Part of this HNH endonuclease from bacteria offers a binder a chemically mixed surface. Hydrophobic side chains on a helix lie beside loops containing cysteine, proline and charged residues, so a partner has to cover the greasy parts while leaving polar groups with water or hydrogen bonds. The binder here is a nanobody of 123 residues.

Target sequence: MRTKNAKAISAAEGRYLAMVKRMPCAVCSKPATEAEPSEAHHIEQGLHFTAIPLCDDCHRGSFNGIHGQRRIWSVLKKTELSCLNETIRALQS

Starting nanobody: EVQLLESGGGEVQPGGSLRLSCAASGFTFIPPLMSWYRQAPGKQREWVSTIIGDEFTIYAESVKGRFTISRDNAKNTLYLQMSSLRAEDTAVYYCATNKDTKKIYYGDDYDYWGQGTLVTVKP

Structure prediction before any mutation:
Amino acid sequence: MRTKNAKAISAAEGRYLAMVKRMPCAVCSKPATEAEPSEAHHIEQGLHFTAIPLCDDCHRGSFNGIHGQRRIWSVLKKTELSCLNETIRALQS
Amino acid sequence: EVQLLESGGGEVQPGGSLRLSCAASGFTFIPPLMSWYRQAPGKQREWVSTIIGDEFTIYAESVKGRFTISRDNAKNTLYLQMSSLRAEDTAVYYCATNKDTKKIYYGDDYDYWGQGTLVTVKP
């Protein structure tokens, strides 16, 4: 069935996404908890290794979110790519 | 030399209030992100609250609605206003900050820490 081939998550990709959800927000550093895990925001949809950890506000907030006005991103001078770089850096230590 | 100095701790009755201060010195710029942490005896250090810039505040669920973080950039001082205090708030409270705004910070990964100030909420 070719539909199963259309973006099934590999074991390595699944481990990455699970780790991302336990990381602090890449923007504001809000810790992830069991009750409030980080959201995995994909810089490029379908590319699971482009996921970065974001809290709800930095992801979806109308003022702070990447899909909103990005105020907190601007204050901290962060971009999706700089957050991905630091996400990878944190996982390598 | 960069220093963080906490003050304002003490003994208080349940339901009482305290205001903690963290005086920052030796920085060549105003740190954009500052945090409060606390550590009860025999426990791991836990995050309490973070302020980013002058207006972006976030709180641990256990303190939300009871604690307020703020800062005064003219005095280079971070504050934590604590109210409705409970026995489980008893801990040494630390302020923390960093010099690299792009880094993702885990609890013990901050560059600068104060020595702490003790808050005791009587039973």

All structures and outcomes here are computed predictions, not laboratory measurements. Numbering runs sequentially along each chain, with no antibody numbering scheme.

In the starting model, the nanobody's CDR2 loop lies against target Cys28, Ile72 and Leu76, while CDR3 reaches target Pro24, Ser29, Lys78 and Glu86. Framework Trp47 rests on target Lys30 and Pro31. Each candidate is made from the running best, initially this starting design, and compared with it.

Q: Binder Ile52 sits against target Cys28, Ile72 and Leu76, while binder Leu33 and Gly53 graze target Cys28 and Val75, respectively. Is a candidate with L33I, I52P and G53P predicted to bind worse?

A: Yes, far worse, and it has no reliable bound pose. Consecutive prolines may distort CDR2, though the three mutations cannot be judged separately.

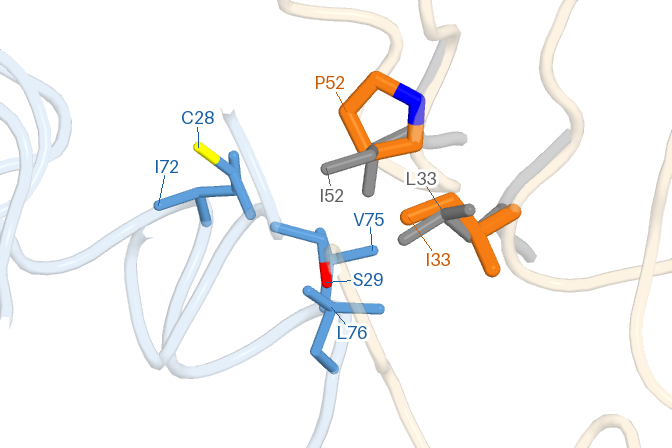
I52P and L33I are overlaid on the earlier pose, with old side chains gray, new ones orange, and target residues including Cys28, Ile72 and Leu76 blue. Each close-up shows one of several predicted models, with close polar atoms joined by dashes; the text goes by what most predictions agree on, which may be fewer bonds.

Q: Consider I52D, F56V and Y106F. Near Ile52, binder Phe56 contacts target Asn64, Arg71 and Ile72; in CDR3, Tyr106 meets target Met23, Pro24 and Ala90. Does this set raise, lower or preserve predicted binding?

A: It lowers it sharply, leaving no convincing complex. Putting a charge against hydrophobic residues while shrinking a nearby aromatic side chain is plausibly costly.

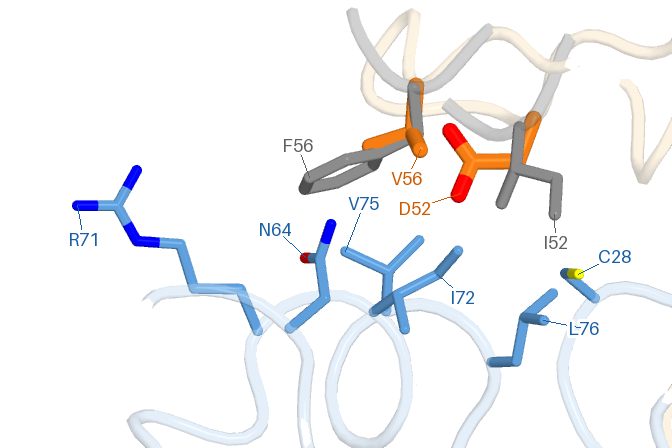
F56V and I52D are laid onto the earlier pose near target Cys28, Asn64, Arg71 and Ile72.

Q: Binder Thr50 brushes target Cys28, and binder Thr101 rests on target Leu76 with a backbone hydrogen bond to Lys78. Is the design improved by T50F and T101S, plus Y106F beside target Pro24?

A: It appears not; predicted binding is much worse and the placement uncertain. A ring at position 50 might crowd the interface, but either other mutation could contribute.

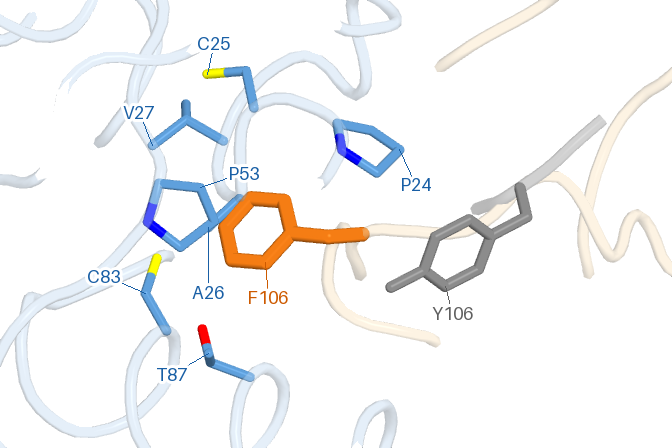
Y106F is superimposed on the earlier pose near target Pro24, Ala26 and Thr87.

Q: L33F and G53A enlarge binder residues that skim target Cys28 and Val75, while F56L removes the ring beside target Asn64 and Ile72. Is this candidate expected to hold on as well as before?

A: No, far less well, with no dependable docking arrangement. Crowding and lost aromatic packing are both possible causes.

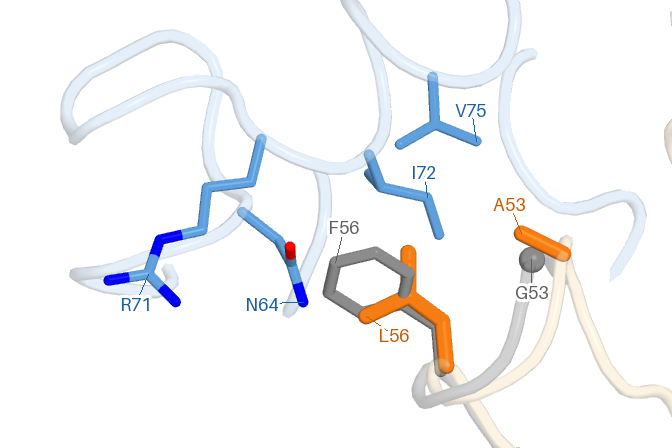
F56L and G53A appear on the earlier pose with target Asn64, Arg71, Ile72 and Val75.

Q: In CDR2, Ile58 lies against target Cys28 and Lys30. Could I58L weaken the interaction?

A: Yes, it is predicted to, and the nanobody can no longer be placed with confidence. Leucine is the same size but branches farther from the backbone, which suggests that shape matters here as well as hydrophobicity.

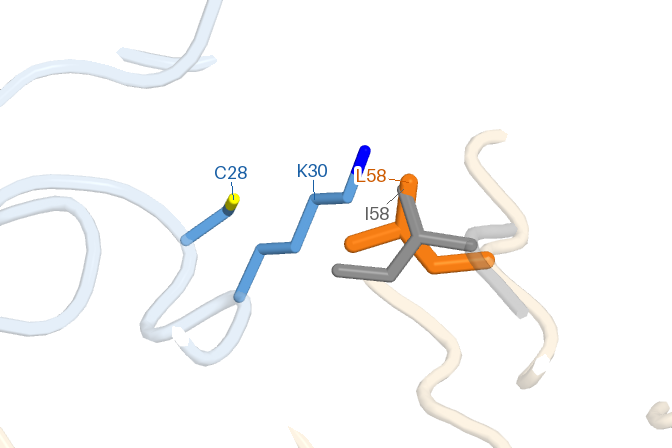
I58L is shown beside target Cys28 and Lys30.

Q: In CDR3, Tyr105 makes a backbone hydrogen bond to target Ser29. Does Y105L raise, lower or preserve predicted binding?

A: It raises it, and this candidate becomes the running best. Leu105 keeps the hydrogen bond, which needs no aromatic ring, while binder Tyr106 loses contact with target Ala90. These contacts do not explain the gain.

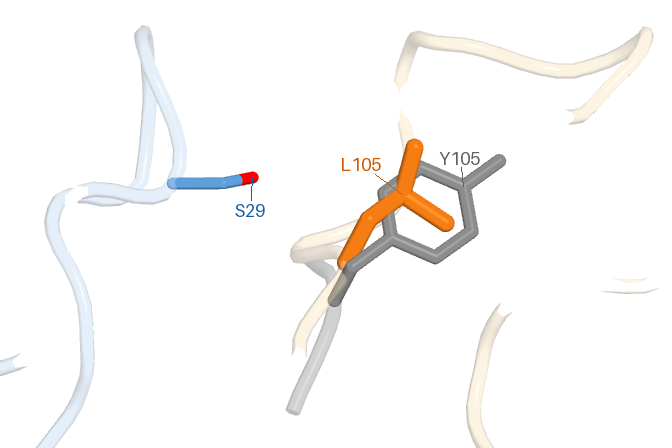
Y105L is shown with target Ser29.

Q: Binder Ile52 spans target Cys28, Ile72 and Leu76. Is the I52V candidate expected to bind worse?

A: Yes, worse. Val52 keeps target Ile72 and Leu76 and picks up Val75, but loses Cys28. Binder Thr101 also gains packing against target Leu76 and a hydrogen bond to its backbone. Isoleucine's longer reach, linking the target's loop and helix, may be worth more than these additions.

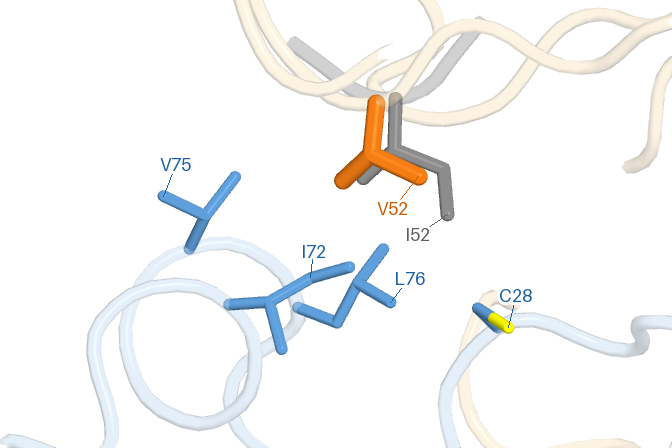
I52V is shown among target Cys28, Ile72, Val75 and Leu76.

Q: Consider G107A, at a CDR3 position with no lasting target contact. Does it raise, lower or preserve modelled binding?

A: It raises it, so Ala107 joins Leu105 in the running best. Alanine makes no steady contact either, and binder Pro32 loses its contact with target Leu76. Since alanine allows fewer backbone conformations than glycine, it may steady the loop.

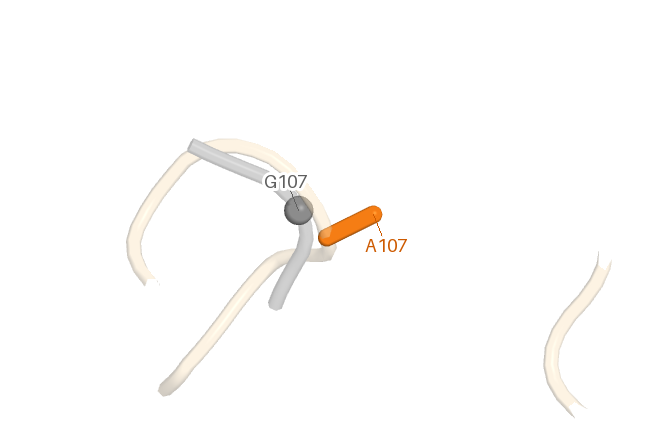
G107A is shown with no target residue close enough to draw.

Q: Binder Ile52 and Phe56 cover the patch around target Ile72, and the backbone of binder Thr101 bonds to target Lys78. Is the design improved by I52R, F56S and T101I?

A: It appears not; computed binding falls steeply and no credible pose emerges. Replacing two hydrophobic residues with charged and polar ones probably suits this patch poorly, though T101I may share the blame.

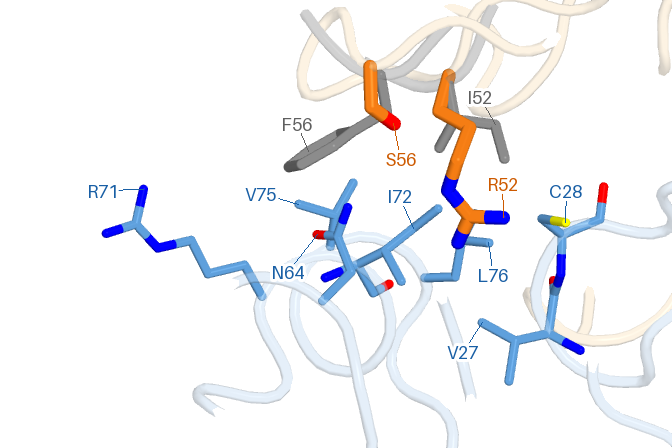
I52R and F56S are overlaid on the earlier pose near target Cys28, Asn64, Ile72 and Leu76.

Q: In CDR3, Ile104 nestles against target Pro24, Ala26, Glu86 and Thr87. Does the I104L candidate still hold on as well?

A: No, it is predicted to hold on less well. Leu104 keeps those partners and adds target Met23 and Pro53, and binder Pro32 regains target Leu76. The extra contacts leave the loss unexplained, although isoleucine's branching may better support the loop's shape.

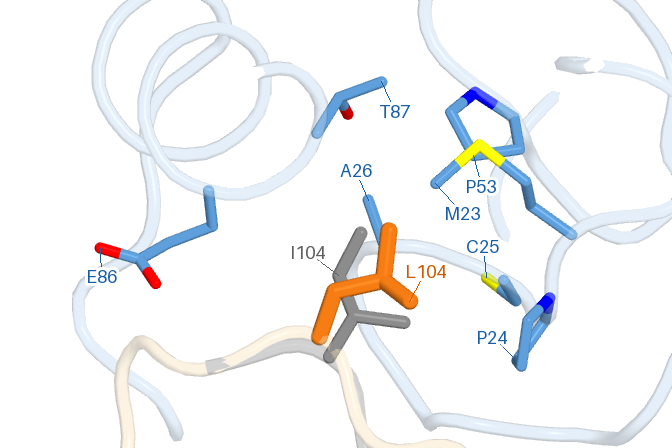
I104L is shown with target Met23, Pro24, Ala26, Pro53, Glu86 and Thr87.

Q: Binder Glu55 in CDR2 and Asn98 in CDR3 have no steady target partners, while binder Leu105 bonds through its backbone to target Ser29. Could E55D, N98V and L105Y weaken the interaction?

A: Unlikely; they are predicted to strengthen it, and all three enter the running best. The restored Tyr105 keeps the hydrogen bond. Binder Phe56 trades target Arg71 and Val75 for Cys28 and Cys58, hinting at an indirect adjustment of the fit. No single mutation can be credited.

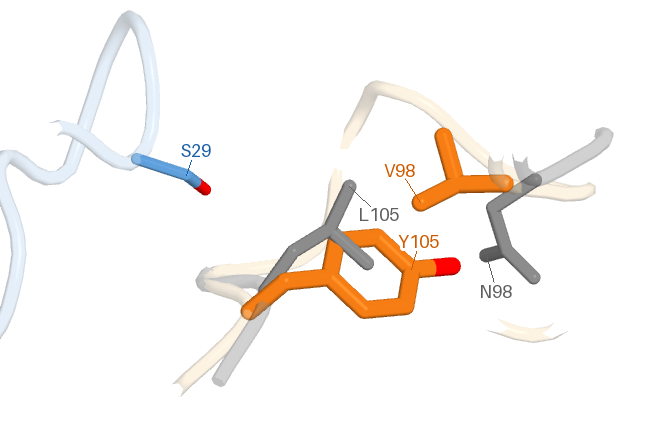
L105Y and N98V are shown with target Ser29.

Q: In CDR3, Lys102 only grazes target Lys78 and Glu86. Does K102R raise, lower or preserve predicted binding?

A: It roughly preserves it, and the running best keeps lysine. Arg102 makes the same glancing contacts, as seems reasonable for another long, positively charged side chain.

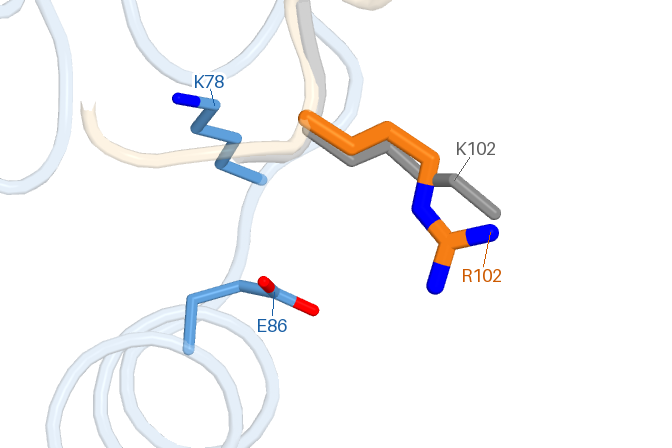
K102R is shown near target Lys78 and Glu86.

Q: Binder Tyr106 now rests on target Pro24. Is the Y106A candidate predicted to bind worse?

A: Yes, far worse. Ala106 scarcely reaches that proline. Aromatic faces pack well against proline rings, and a methyl group probably cannot replace that surface or any support tyrosine gives CDR3.

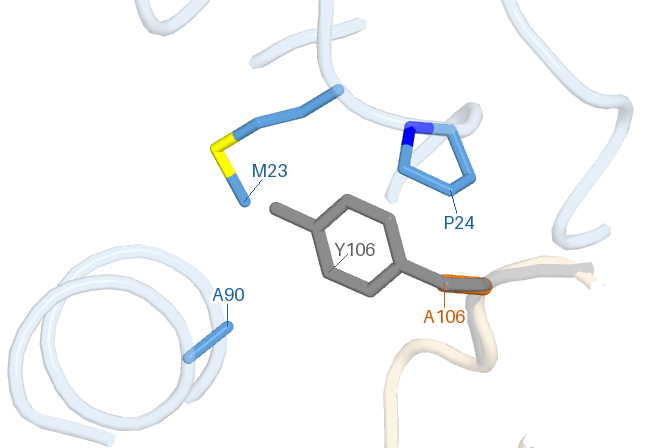
Y106A is shown with target Met23, Pro24 and Ala90.

Q: Consider T101W, where the binder's threonine touches target Leu76 and forms a backbone hydrogen bond to target Lys78. Does it raise, lower or preserve computed binding?

A: It lowers it greatly, with no trustworthy pose remaining. Tryptophan is probably too bulky where the binder's backbone comes so close to the target.

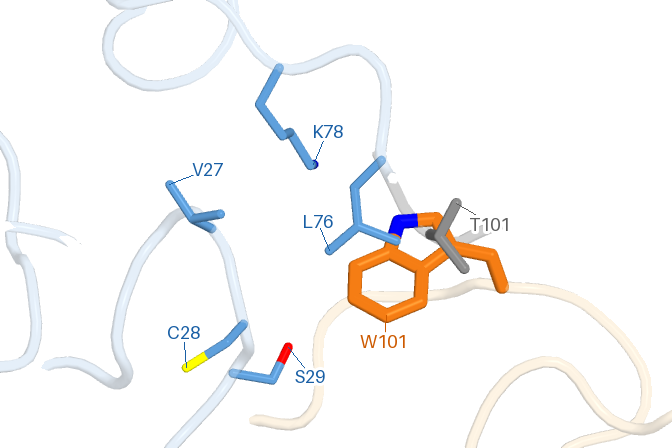
T101W is shown near target Cys28, Ser29, Leu76 and Lys78.

Q: Binder Thr50 lightly touches target Cys28, which binder Ile52 also covers, and binder Lys103 skims target Ser29, Lys78 and Glu86. Is the design improved by T50I, I52R and K103H?

A: It appears not; predicted binding is far poorer and the pose unresolved. Arginine on the hydrophobic patch is again a suspect, but its effect is not isolated.

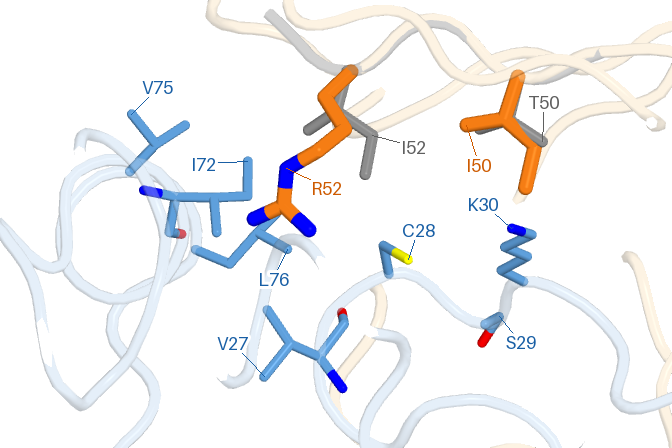
I52R and T50I are laid onto the earlier pose near target Cys28, Lys30, Ile72 and Leu76.

Q: Binder Lys102 sits at the fringe of target Lys78 and Glu86. Does the K102N candidate still hold on as well?

A: No, its modelled hold is weaker. Asn102 brushes the same residues plus target Leu76. Since arginine is tolerated, length or a positive charge near target Glu86 may be useful.

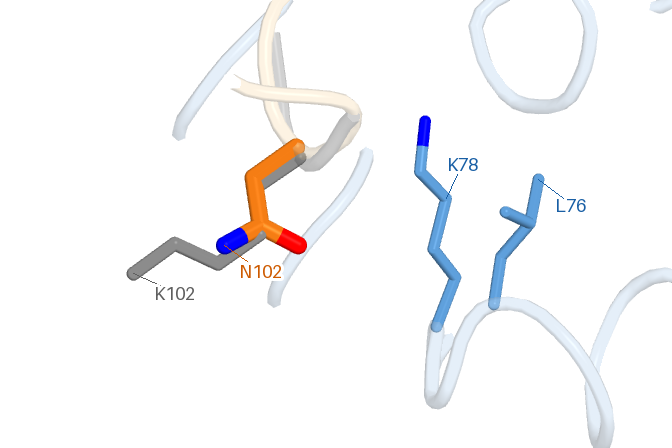
K102N is shown beside target Leu76 and Lys78.

Q: Binder Phe56 now contacts target Cys28, Cys58, Asn64 and Ile72; binder Lys102 lies near target Glu86, and binder Tyr105 bonds to target Ser29. Could F56T, K102D and Y105W weaken the interaction?

A: Yes, the predicted loss is large, and no clear binding mode remains. The missing ring at 56, reversed charge at 102 and added bulk at 105 could each contribute.

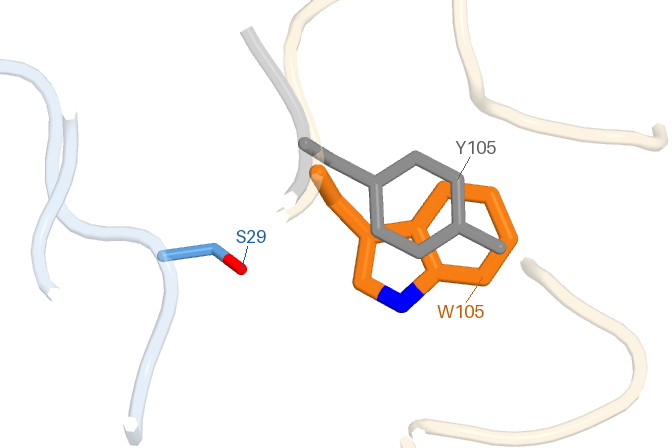
Y105W is shown with target Ser29.

Q: Binder Ile52 still bridges target Cys28, Ile72 and Leu76. Does I52Q raise, lower or preserve predicted binding?

A: It lowers it severely, and the model finds no reliable placement. Glutamine's amide would probably give up water without finding good hydrogen bond partners among these side chains.

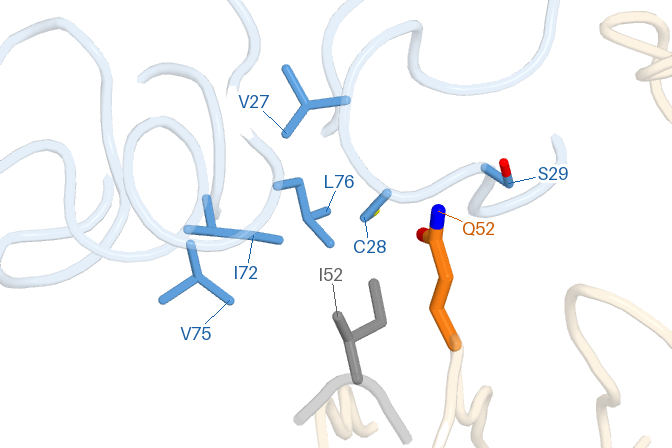
I52Q is shown among target Cys28, Ile72, Val75 and Leu76.

The best design overall is the candidate made with E55D, N98V and L105Y. Because position 105 returns to tyrosine, it differs from the start by E55D, N98V and G107A. It ranks far above the start in predicted binding and has a confidently modelled interface.

Final nanobody: EVQLLESGGGEVQPGGSLRLSCAASGFTFIPPLMSWYRQAPGKQREWVSTIIGDDFTIYAESVKGRFTISRDNAKNTLYLQMSSLRAEDTAVYYCATVKDTKKIYYADDYDYWGQGTLVTVKP

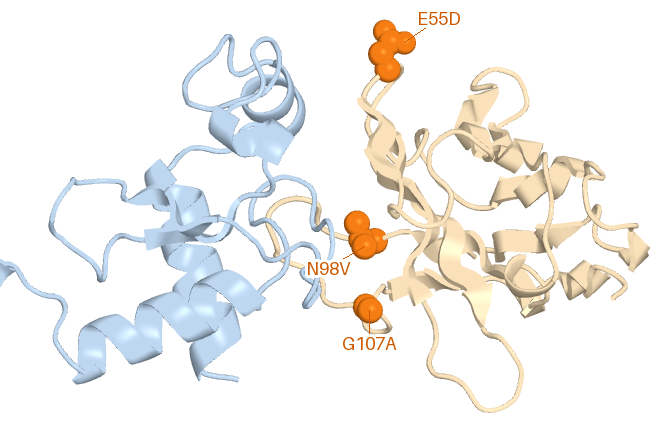
The final complex shows the target in pale blue and the binder in pale orange, with the side chains changed by E55D, N98V and G107A as orange spheres.

For this target, the predictions favor closely fitted hydrophobic side chains on two binder loops. In CDR2, Ile52, Phe56 and Ile58 gather around target Cys28 and extend to its Ile72 and Leu76. Isoleucine is preferred even to valine at 52 and leucine at 58, while the case for a ring at 56 rests on its contacts and on combined mutations. Framework Trp47 adds packing and binder Glu61 lies near the like-charged target Glu36, but neither position is tested.

In CDR3, the predictions favor a compact Thr101, a long positive residue at 102, isoleucine at 104 and the ring of Tyr106 against target Pro24. Binder position 105 bonds through its backbone with either tyrosine or leucine. Asp55, Val98 and Ala107 are favored as a set despite making no steady target contact. The changes to avoid are polar or charged residues at binder position 52, great bulk at 101, trimming 106 to alanine, and assuming that leucine can stand in for an interface isoleucine.